Student: A phenylalanine sits in a loop of this DUF3783 domain-containing protein from Robinsoniella, and a nanobody is modelled against it. Here are the sequences, numbered sequentially rather than by an antibody scheme.

Target: MKSSTCVLLYGLKDTPKGEKVKAVLKKMGIEAKDIPLEEYYQPIGLLAGIPGFQKEERKYTGGGFPDEMMVMHLNSSQVDALLARFRQEGVERIDLKAIITEFNRSWNSLQLYLELHKEHETMTRRNP

Starting nanobody: QVQLVESGGGLVQAGGSLRLSCAASGYIVSDYYVGWFRQAPGKEREGVAAMRLSDGITLYADSVKGRFTISRDKGKNTVYLQMDSLKPEDTATYYCAAFYPYHYDRSKYQWGQGTQVTVSS

Modelled complex:
């Protein structure tokens, strides 16, 4: 069992792109998880199966994100290999990508999305 | 471009203390974090502690909470890492970085050259 690796997916469930993403992850032995809306308040570390987190009792009842997001519990070489495999297999770009780190594993999906969206807009403005 | 220069590394016995400094020259975007990563031989570089420049919010890896303290000198462009109760497991090259703590591509972080910390038993 590869309990130390997984990828959390947002806005990709039941889509052709999401199926391509999950097929690549399966080929690489990486667990894929489509995160349901009601779990958006959970720590992303908890969602990725990292031990030591308390489950949040609140359920999120708002809408989904307007953007796709991919959150990777992978080391640097695994991230590089995954992104190279997406290019090789023609998987369309996912703009909002993050890794789970020592610093962010207690954040929830809402907090992470806001930070990623802000970063993406900043980087797009500087390098159109 | 910013340049980050670390100092304060050295050899110390277990239980001892060191203070690392990271001097920044140039501009760092205020919503970036400045902080510390470490890398032992044969291991991946891992985050240790970080501070967001805009408001001073701090982040720590679980392995160093309660032992390490990140701070900065508001009058100087310098970030510090106070390392107390050092263990042999803390032996590594310590790197200062300017970064976003979630960003997937660590090659885009702005890295210092590193300073060696060796903790003897």
């Amino acid at each position: 069992m590869k309990s130390s690796t997984c990828v959390l997916l947002y806005g990709l469930k039941d889509t052709p792109k999401g199926e391509k993403v999950k097929a690549v992850l399966k080929k690489m032995g990486i667990e894929a998880k489509d995160i349901p809306l009601e779990e958006y308040y959970q720590p992303i570390g908890l969602l990725a199966g990292i031990p030591g987190f308390q489950k949040e009792e609140r359920k999120y009842t708002g809408g989904g994100f307007p953007d796709e997001m991919m959150v990777m519990h992978l080391n640097s070489s695994q991230v590089d290999a995954l992104l190279a495999r997406f290019r090789q297999e023609g998987v369309e770009r996912i703009d909002l990508k993050a890794i789970i780190t020592e610093f962010n594993r207690s954040w929830n999906s809402l907090q992470l999305y806001l930070e990623l969206h802000k970063e993406h807009e900043t980087m797009t403005r500087r390098n159109p | 471009q910013v340049q980050l220069v670390e100092s304060g590394g050295g050899l110390v016995q277990a239980g001892g203390s060191l203070r690392l400094s990271c001097a920044a020259s140039g501009y760092i975007v205020s919503d970036y974090y400045v902080g510390w990563f470490r890398q032992a031989p044969g291991k991946e570089r891992e985050g240790v502690a970080a501070m967001r420049l805009s408001d001073g919010i701090t982040l720590y890896a679980d392995s160093v909470k309660g032992r390490f303290t990140i701070s900065r000198d508001k009058g100087k462009n310098t970030v510090y890492l106070q390392m107390d109760s050092l263990k042999p497991e803390d032996t590594a090259t310590y790197y200062c970085a300017a970064f976003y703590p979630y960003h997937y591509d660590r090659s885009k972080y702005q890295w210092g050259q590193g300073t060696q910390v060796t903790v003897s038993s």

What surrounds that residue?

Tutor: It is the target's Phe103, in a loop with Glu102 and Trp107. Nearby strands carry Met72 and Ile99, and a helix presents Glu115, Lys118 and Glu119. All structures and binding changes here come from a model's prediction for each variant, not from measurement.

Student: The binder's His103, in CDR3, packs against the target's Glu119 and hydrogen-bonds to it. What does His103Ser do?

Tutor: Predicted affinity is essentially unchanged, so the starting design remains the incumbent. Serine only grazes the target's Ile99, which suggests the histidine's hydrogen bond is dispensable.

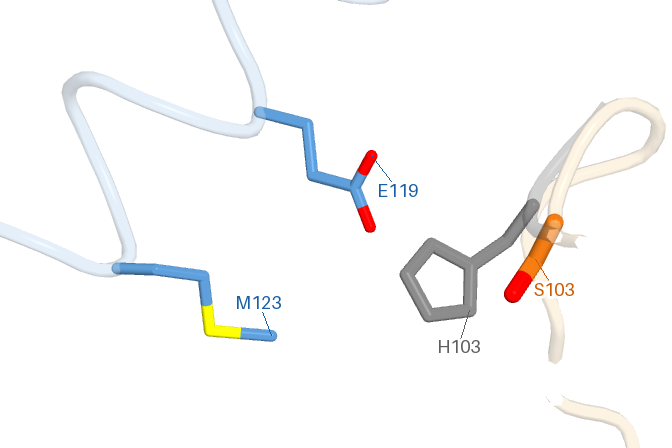
His103Ser near the target's Glu119 and Met123, with the old side chain gray, the new one orange and target residues blue. The close-ups each come from a single predicted structure, whose polar contacts are dashed; the text counts only contacts that most of the models share.

Student: Asp31, in the binder's CDR1, forms a salt bridge with the target's Lys118. What about Asp31Tyr?

Tutor: Predicted affinity falls. Tyrosine finds no lasting contact, and the binder's Phe37 and Pro101 lose packing on the target loop. The bulky ring probably gives nothing back for the salt bridge.

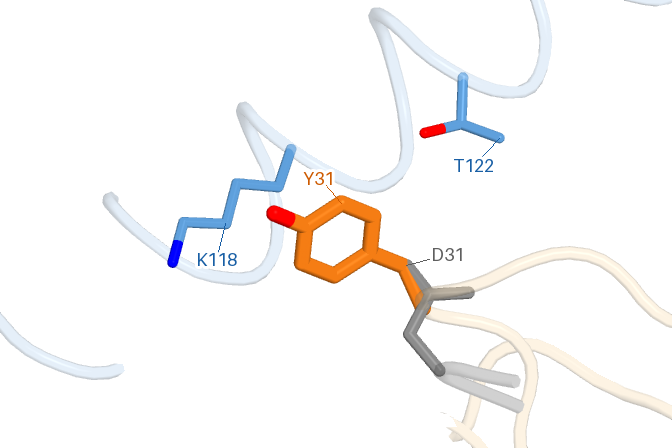
Asp31Tyr with the target's Lys118 and Thr122.

Student: The binder's Tyr33, also in CDR1, just brushes the target's Trp107. And Tyr33Leu?

Tutor: The calculation disfavors it. Leucine makes no consistent target contact. So faint an original contact hardly explains the loss, though the ring may support neighboring binder loops.

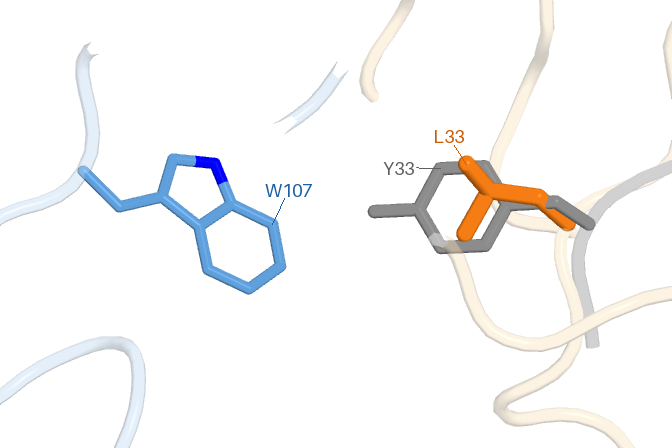
Tyr33Leu with the target's Trp107.

Student: Leu59, in the binder's CDR2, rests against the target's Phe103. How does Leu59Tyr fare?

Tutor: Predicted affinity holds level, and the incumbent stays. Tyrosine packs against the same ring, so either side chain seems to supply enough nonpolar surface.

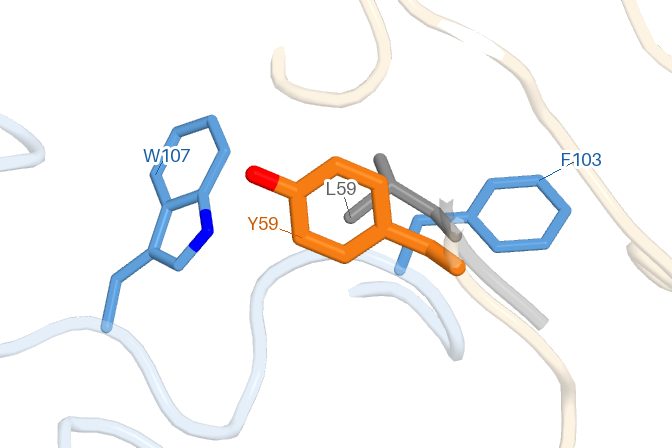
Leu59Tyr with the target's Phe103 and Trp107.

Student: What about Tyr33Gln + Arg52Met? The binder's Tyr33 skims the target's Trp107, and its Arg52, in CDR2, skims Glu115.

Tutor: Predicted affinity is far lower, and the model cannot place the binder with confidence. Losing both a ring and a positive charge near an acidic helix could matter, but their effects cannot be separated.

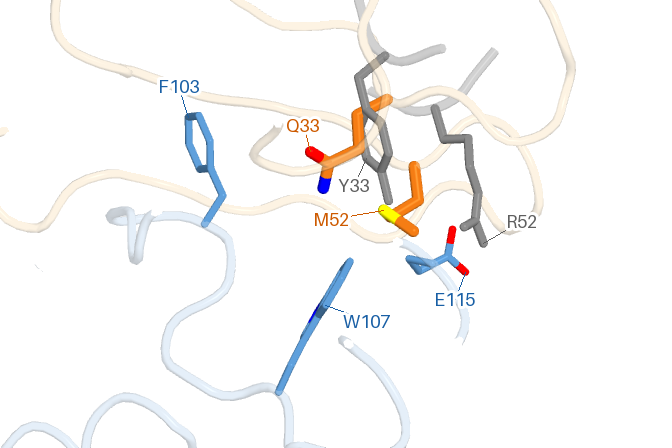
Tyr33Gln + Arg52Met with the target's Phe103, Trp107 and Glu115.

Student: In CDR3, Pro101 packs against the target's Phe103 and Trp107, and its backbone hydrogen-bonds to Thr101. The binder's His103 contacts Glu119. What comes of Pro101Val + His103Met?

Tutor: The pair is strongly disfavored by the calculation, with no reliable binding arrangement. Proline restricts the backbone, so replacing it may loosen CDR3, although methionine could also be responsible.

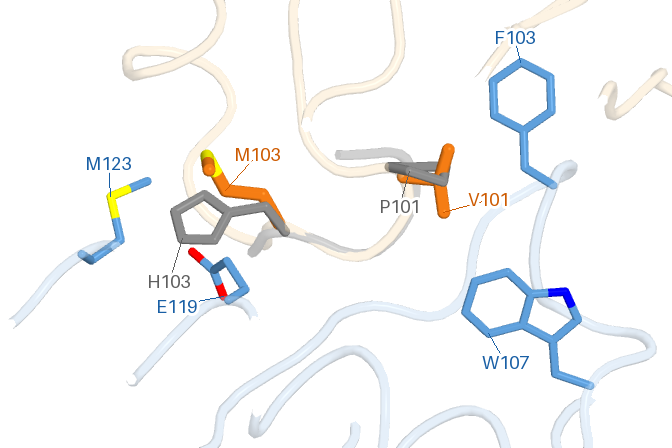
Pro101Val + His103Met with the target's Phe103, Trp107, Glu119 and Met123.

Student: And His103Ile alone, at the binder position that hydrogen-bonds to the target's Glu119?

Tutor: Predicted affinity falls steeply, and the binder's placement is uncertain. Serine is tolerated without that bond, so the likelier problem is a nonpolar, beta-branched side chain in this polar spot.

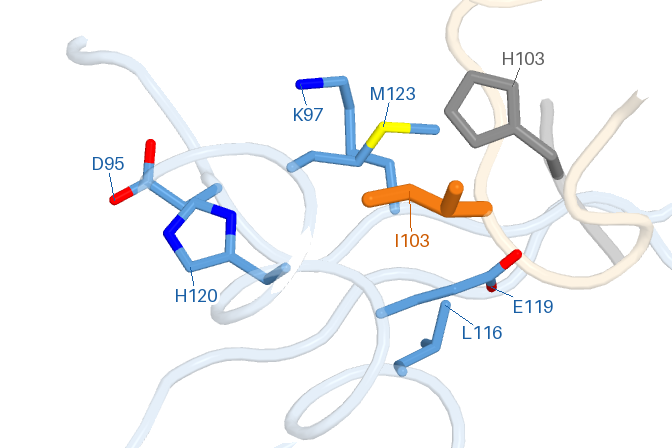
His103Ile with target residues including Lys97, Leu116, Glu119 and His120.

Student: The binder's Tyr102, in CDR3, lies against the target's Trp107, Leu112, Glu115, Leu116 and Glu119. It also makes a backbone-to-backbone hydrogen bond with Ile99 and bonds to the backbone of Glu115. What does Tyr102Arg do?

Tutor: Predicted affinity is much lower, and no trustworthy pose emerges. Despite the nearby glutamates, a flexible, charged side chain probably cannot replace a ring nestled against leucines and tryptophan.

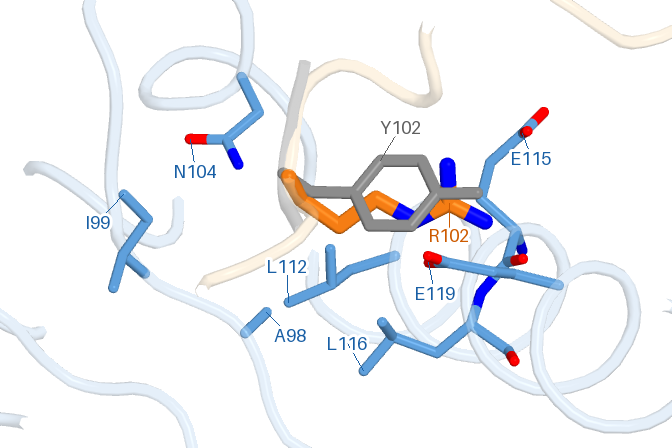
Tyr102Arg with target residues including Ile99, Leu112, Glu115, Leu116 and Glu119.

Student: What about Asp31Thr + Tyr104Trp? The binder's Asp31 pairs with the target's Lys118, while its Tyr104, in CDR3, packs against Met72, Leu83, Lys97 and Ala98.

Tutor: Predicted affinity rises, and this variant becomes the incumbent. Thr31 only grazes the target's Thr122, while Trp104 contacts Met72, Val79, Leu83 and Lys97. The larger ring may fill that mostly hydrophobic patch better, but neither mutation appears alone, so the credit belongs to the pair. The salt bridge, at least, seems expendable.

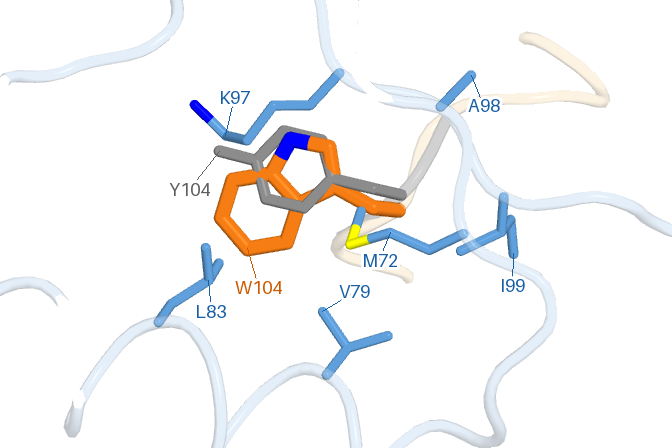
Tyr104Trp with target residues including Met72, Val79, Leu83 and Lys97.

Student: In the incumbent's CDR3, Tyr100 packs against the target's Glu119, and Pro101 meets Thr101, Phe103 and Trp107. How does Tyr100Asp + Pro101Leu compare?

Tutor: The calculation disfavors it heavily. Asp100 puts a negative charge near the target's Glu119, and Leu101 keeps the aromatic contacts but loses the backbone bond to Thr101. The binder's Tyr102 and His103 also lose hydrogen bonds to the helix. Repulsion, a looser loop or both could be responsible.

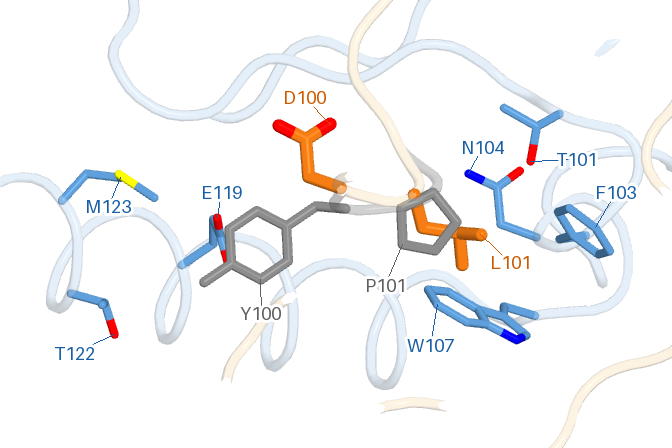
Tyr100Asp + Pro101Leu with target residues including Thr101, Phe103, Trp107 and Glu119.

Student: The incumbent's Arg106, in CDR3, lightly touches the target's Ile99, Thr101 and Glu102. And Arg106Tyr?

Tutor: There is no appreciable change in predicted affinity, so the incumbent keeps arginine. Tyrosine brushes the target's Ile99, and the binder's Gly47 loses its backbone hydrogen bond to Glu102. The position seems peripheral in this design.

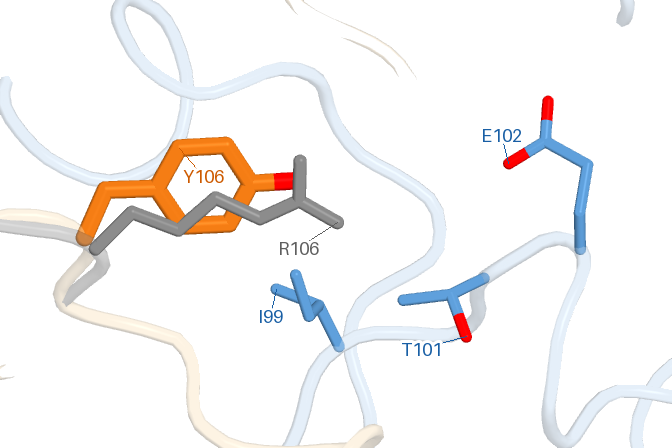
Arg106Tyr with the target's Ile99, Thr101 and Glu102.

Student: What does Pro101Tyr do, where the binder's proline bonds through its backbone to the target's Thr101 and lies against Phe103 and Trp107?

Tutor: Predicted affinity falls sharply, leaving no dependable pose. This single mutation shows the position is sensitive by itself. Proline's compact, rigid ring probably shapes CDR3 to fit the target loop.

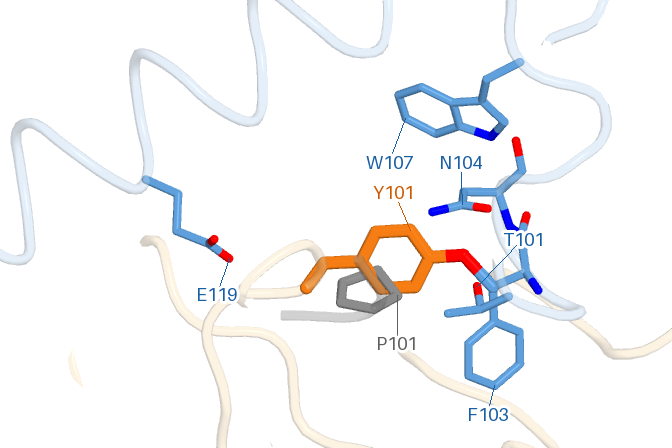
Pro101Tyr with target residues including Thr101, Phe103 and Trp107.

Student: And Tyr100Asp by itself, replacing the binder ring that rests on the target's Glu119?

Tutor: Predicted affinity is far lower. Aspartate again sits near the target's Glu119, so this mutation suffices for a large loss, plausibly through repulsion between carboxylates and lost packing.

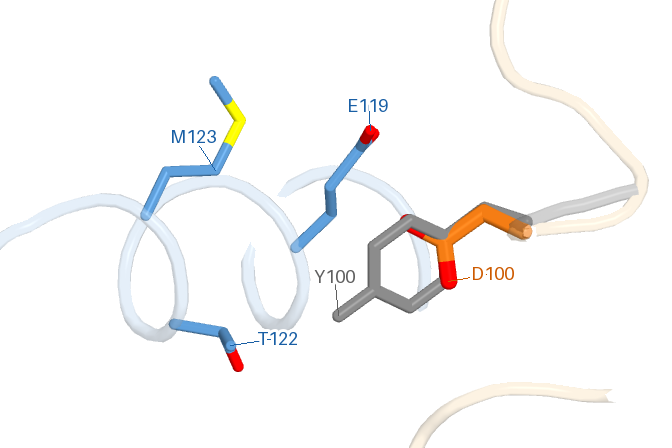
Tyr100Asp with the target's Glu119, Thr122 and Met123.

Student: What about Tyr100Leu, at that same contact with the target's Glu119?

Tutor: Predicted affinity is higher, making this the incumbent. Leucine still packs against Glu119. The binder's Thr31 now hydrogen-bonds to that glutamate, and its Tyr33 packs against and hydrogen-bonds to the target's Glu115. Some packing is lost, including that of the binder's Tyr102 against Trp107 and Leu112. A smaller, uncharged side chain may let CDR1 settle nearer the helix.

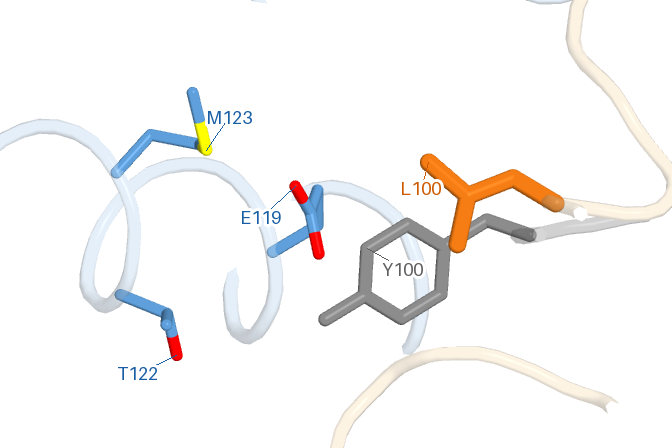
Tyr100Leu with the target's Glu119, Thr122 and Met123.

Student: With the binder's Tyr33 now against the target's Glu115, what does Tyr33Ile do?

Tutor: It is strongly disfavored by the calculation. The pose shifts, bringing the binder's Ile33 and Arg52 against the target's Phe103. The binder's Thr31, Phe37 and Gly47 lose their contacts with Glu119, Phe103 and Glu102, respectively. Isoleucine cannot supply the hydrogen bond, but leucine is disfavored even before that bond exists, so the ring's shape probably matters too.

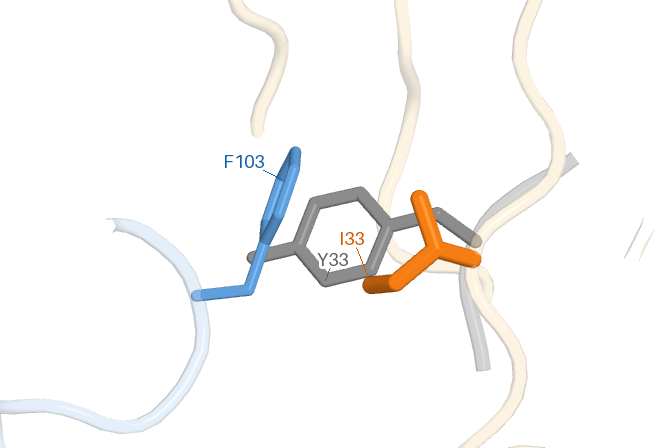
Tyr33Ile with the target's Phe103, the old binder laid onto the new pose.

Student: Which design is best overall?

Tutor: The one carrying Asp31Thr + Tyr100Leu + Tyr104Trp. Its predicted affinity is far higher than the starting design's, and its interface is modelled with confidence.

Final nanobody: QVQLVESGGGLVQAGGSLRLSCAASGYIVSTYYVGWFRQAPGKEREGVAAMRLSDGITLYADSVKGRFTISRDKGKNTVYLQMDSLKPEDTATYYCAAFLPYHWDRSKYQWGQGTQVTVSS

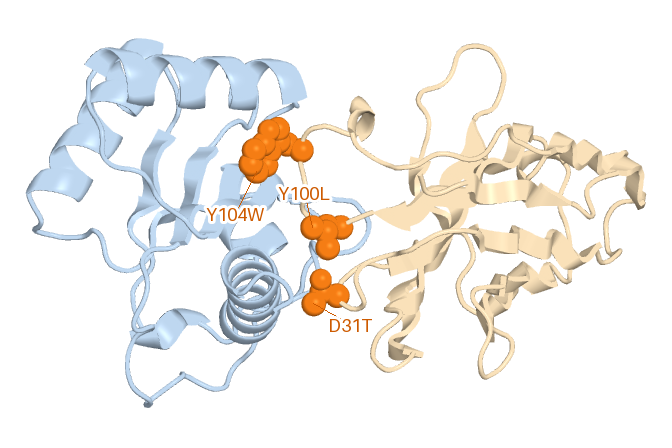
The whole final complex, with the target pale blue, the binder pale orange and side chains that differ from the start as orange spheres.

Student: So what does this target want from a binder?

Tutor: The predictions favor nonpolar side chains around the target's Phe103, here the binder's Phe37, Ala50, Leu59, Phe99 and Pro101. In CDR3 they favor proline at 101, tyrosine at 102 with its backbone bonded to the target's Ile99, and uncharged leucine at 100. Tryptophan at 104, against the target's Met72, Val79 and Leu83, is favored together with threonine at 31.

The acidic helix takes polar partners in the final model: the binder's Thr31 meets Glu119, while its Tyr33 and Arg52 meet Glu115. Binder positions 59 and 106 tolerate tyrosine, and 103 tolerates serine.

The calculation argues against aspartate at binder position 100, arginine at 102, isoleucine at 103, tyrosine at 31 or 101, and an aliphatic side chain in place of Tyr33.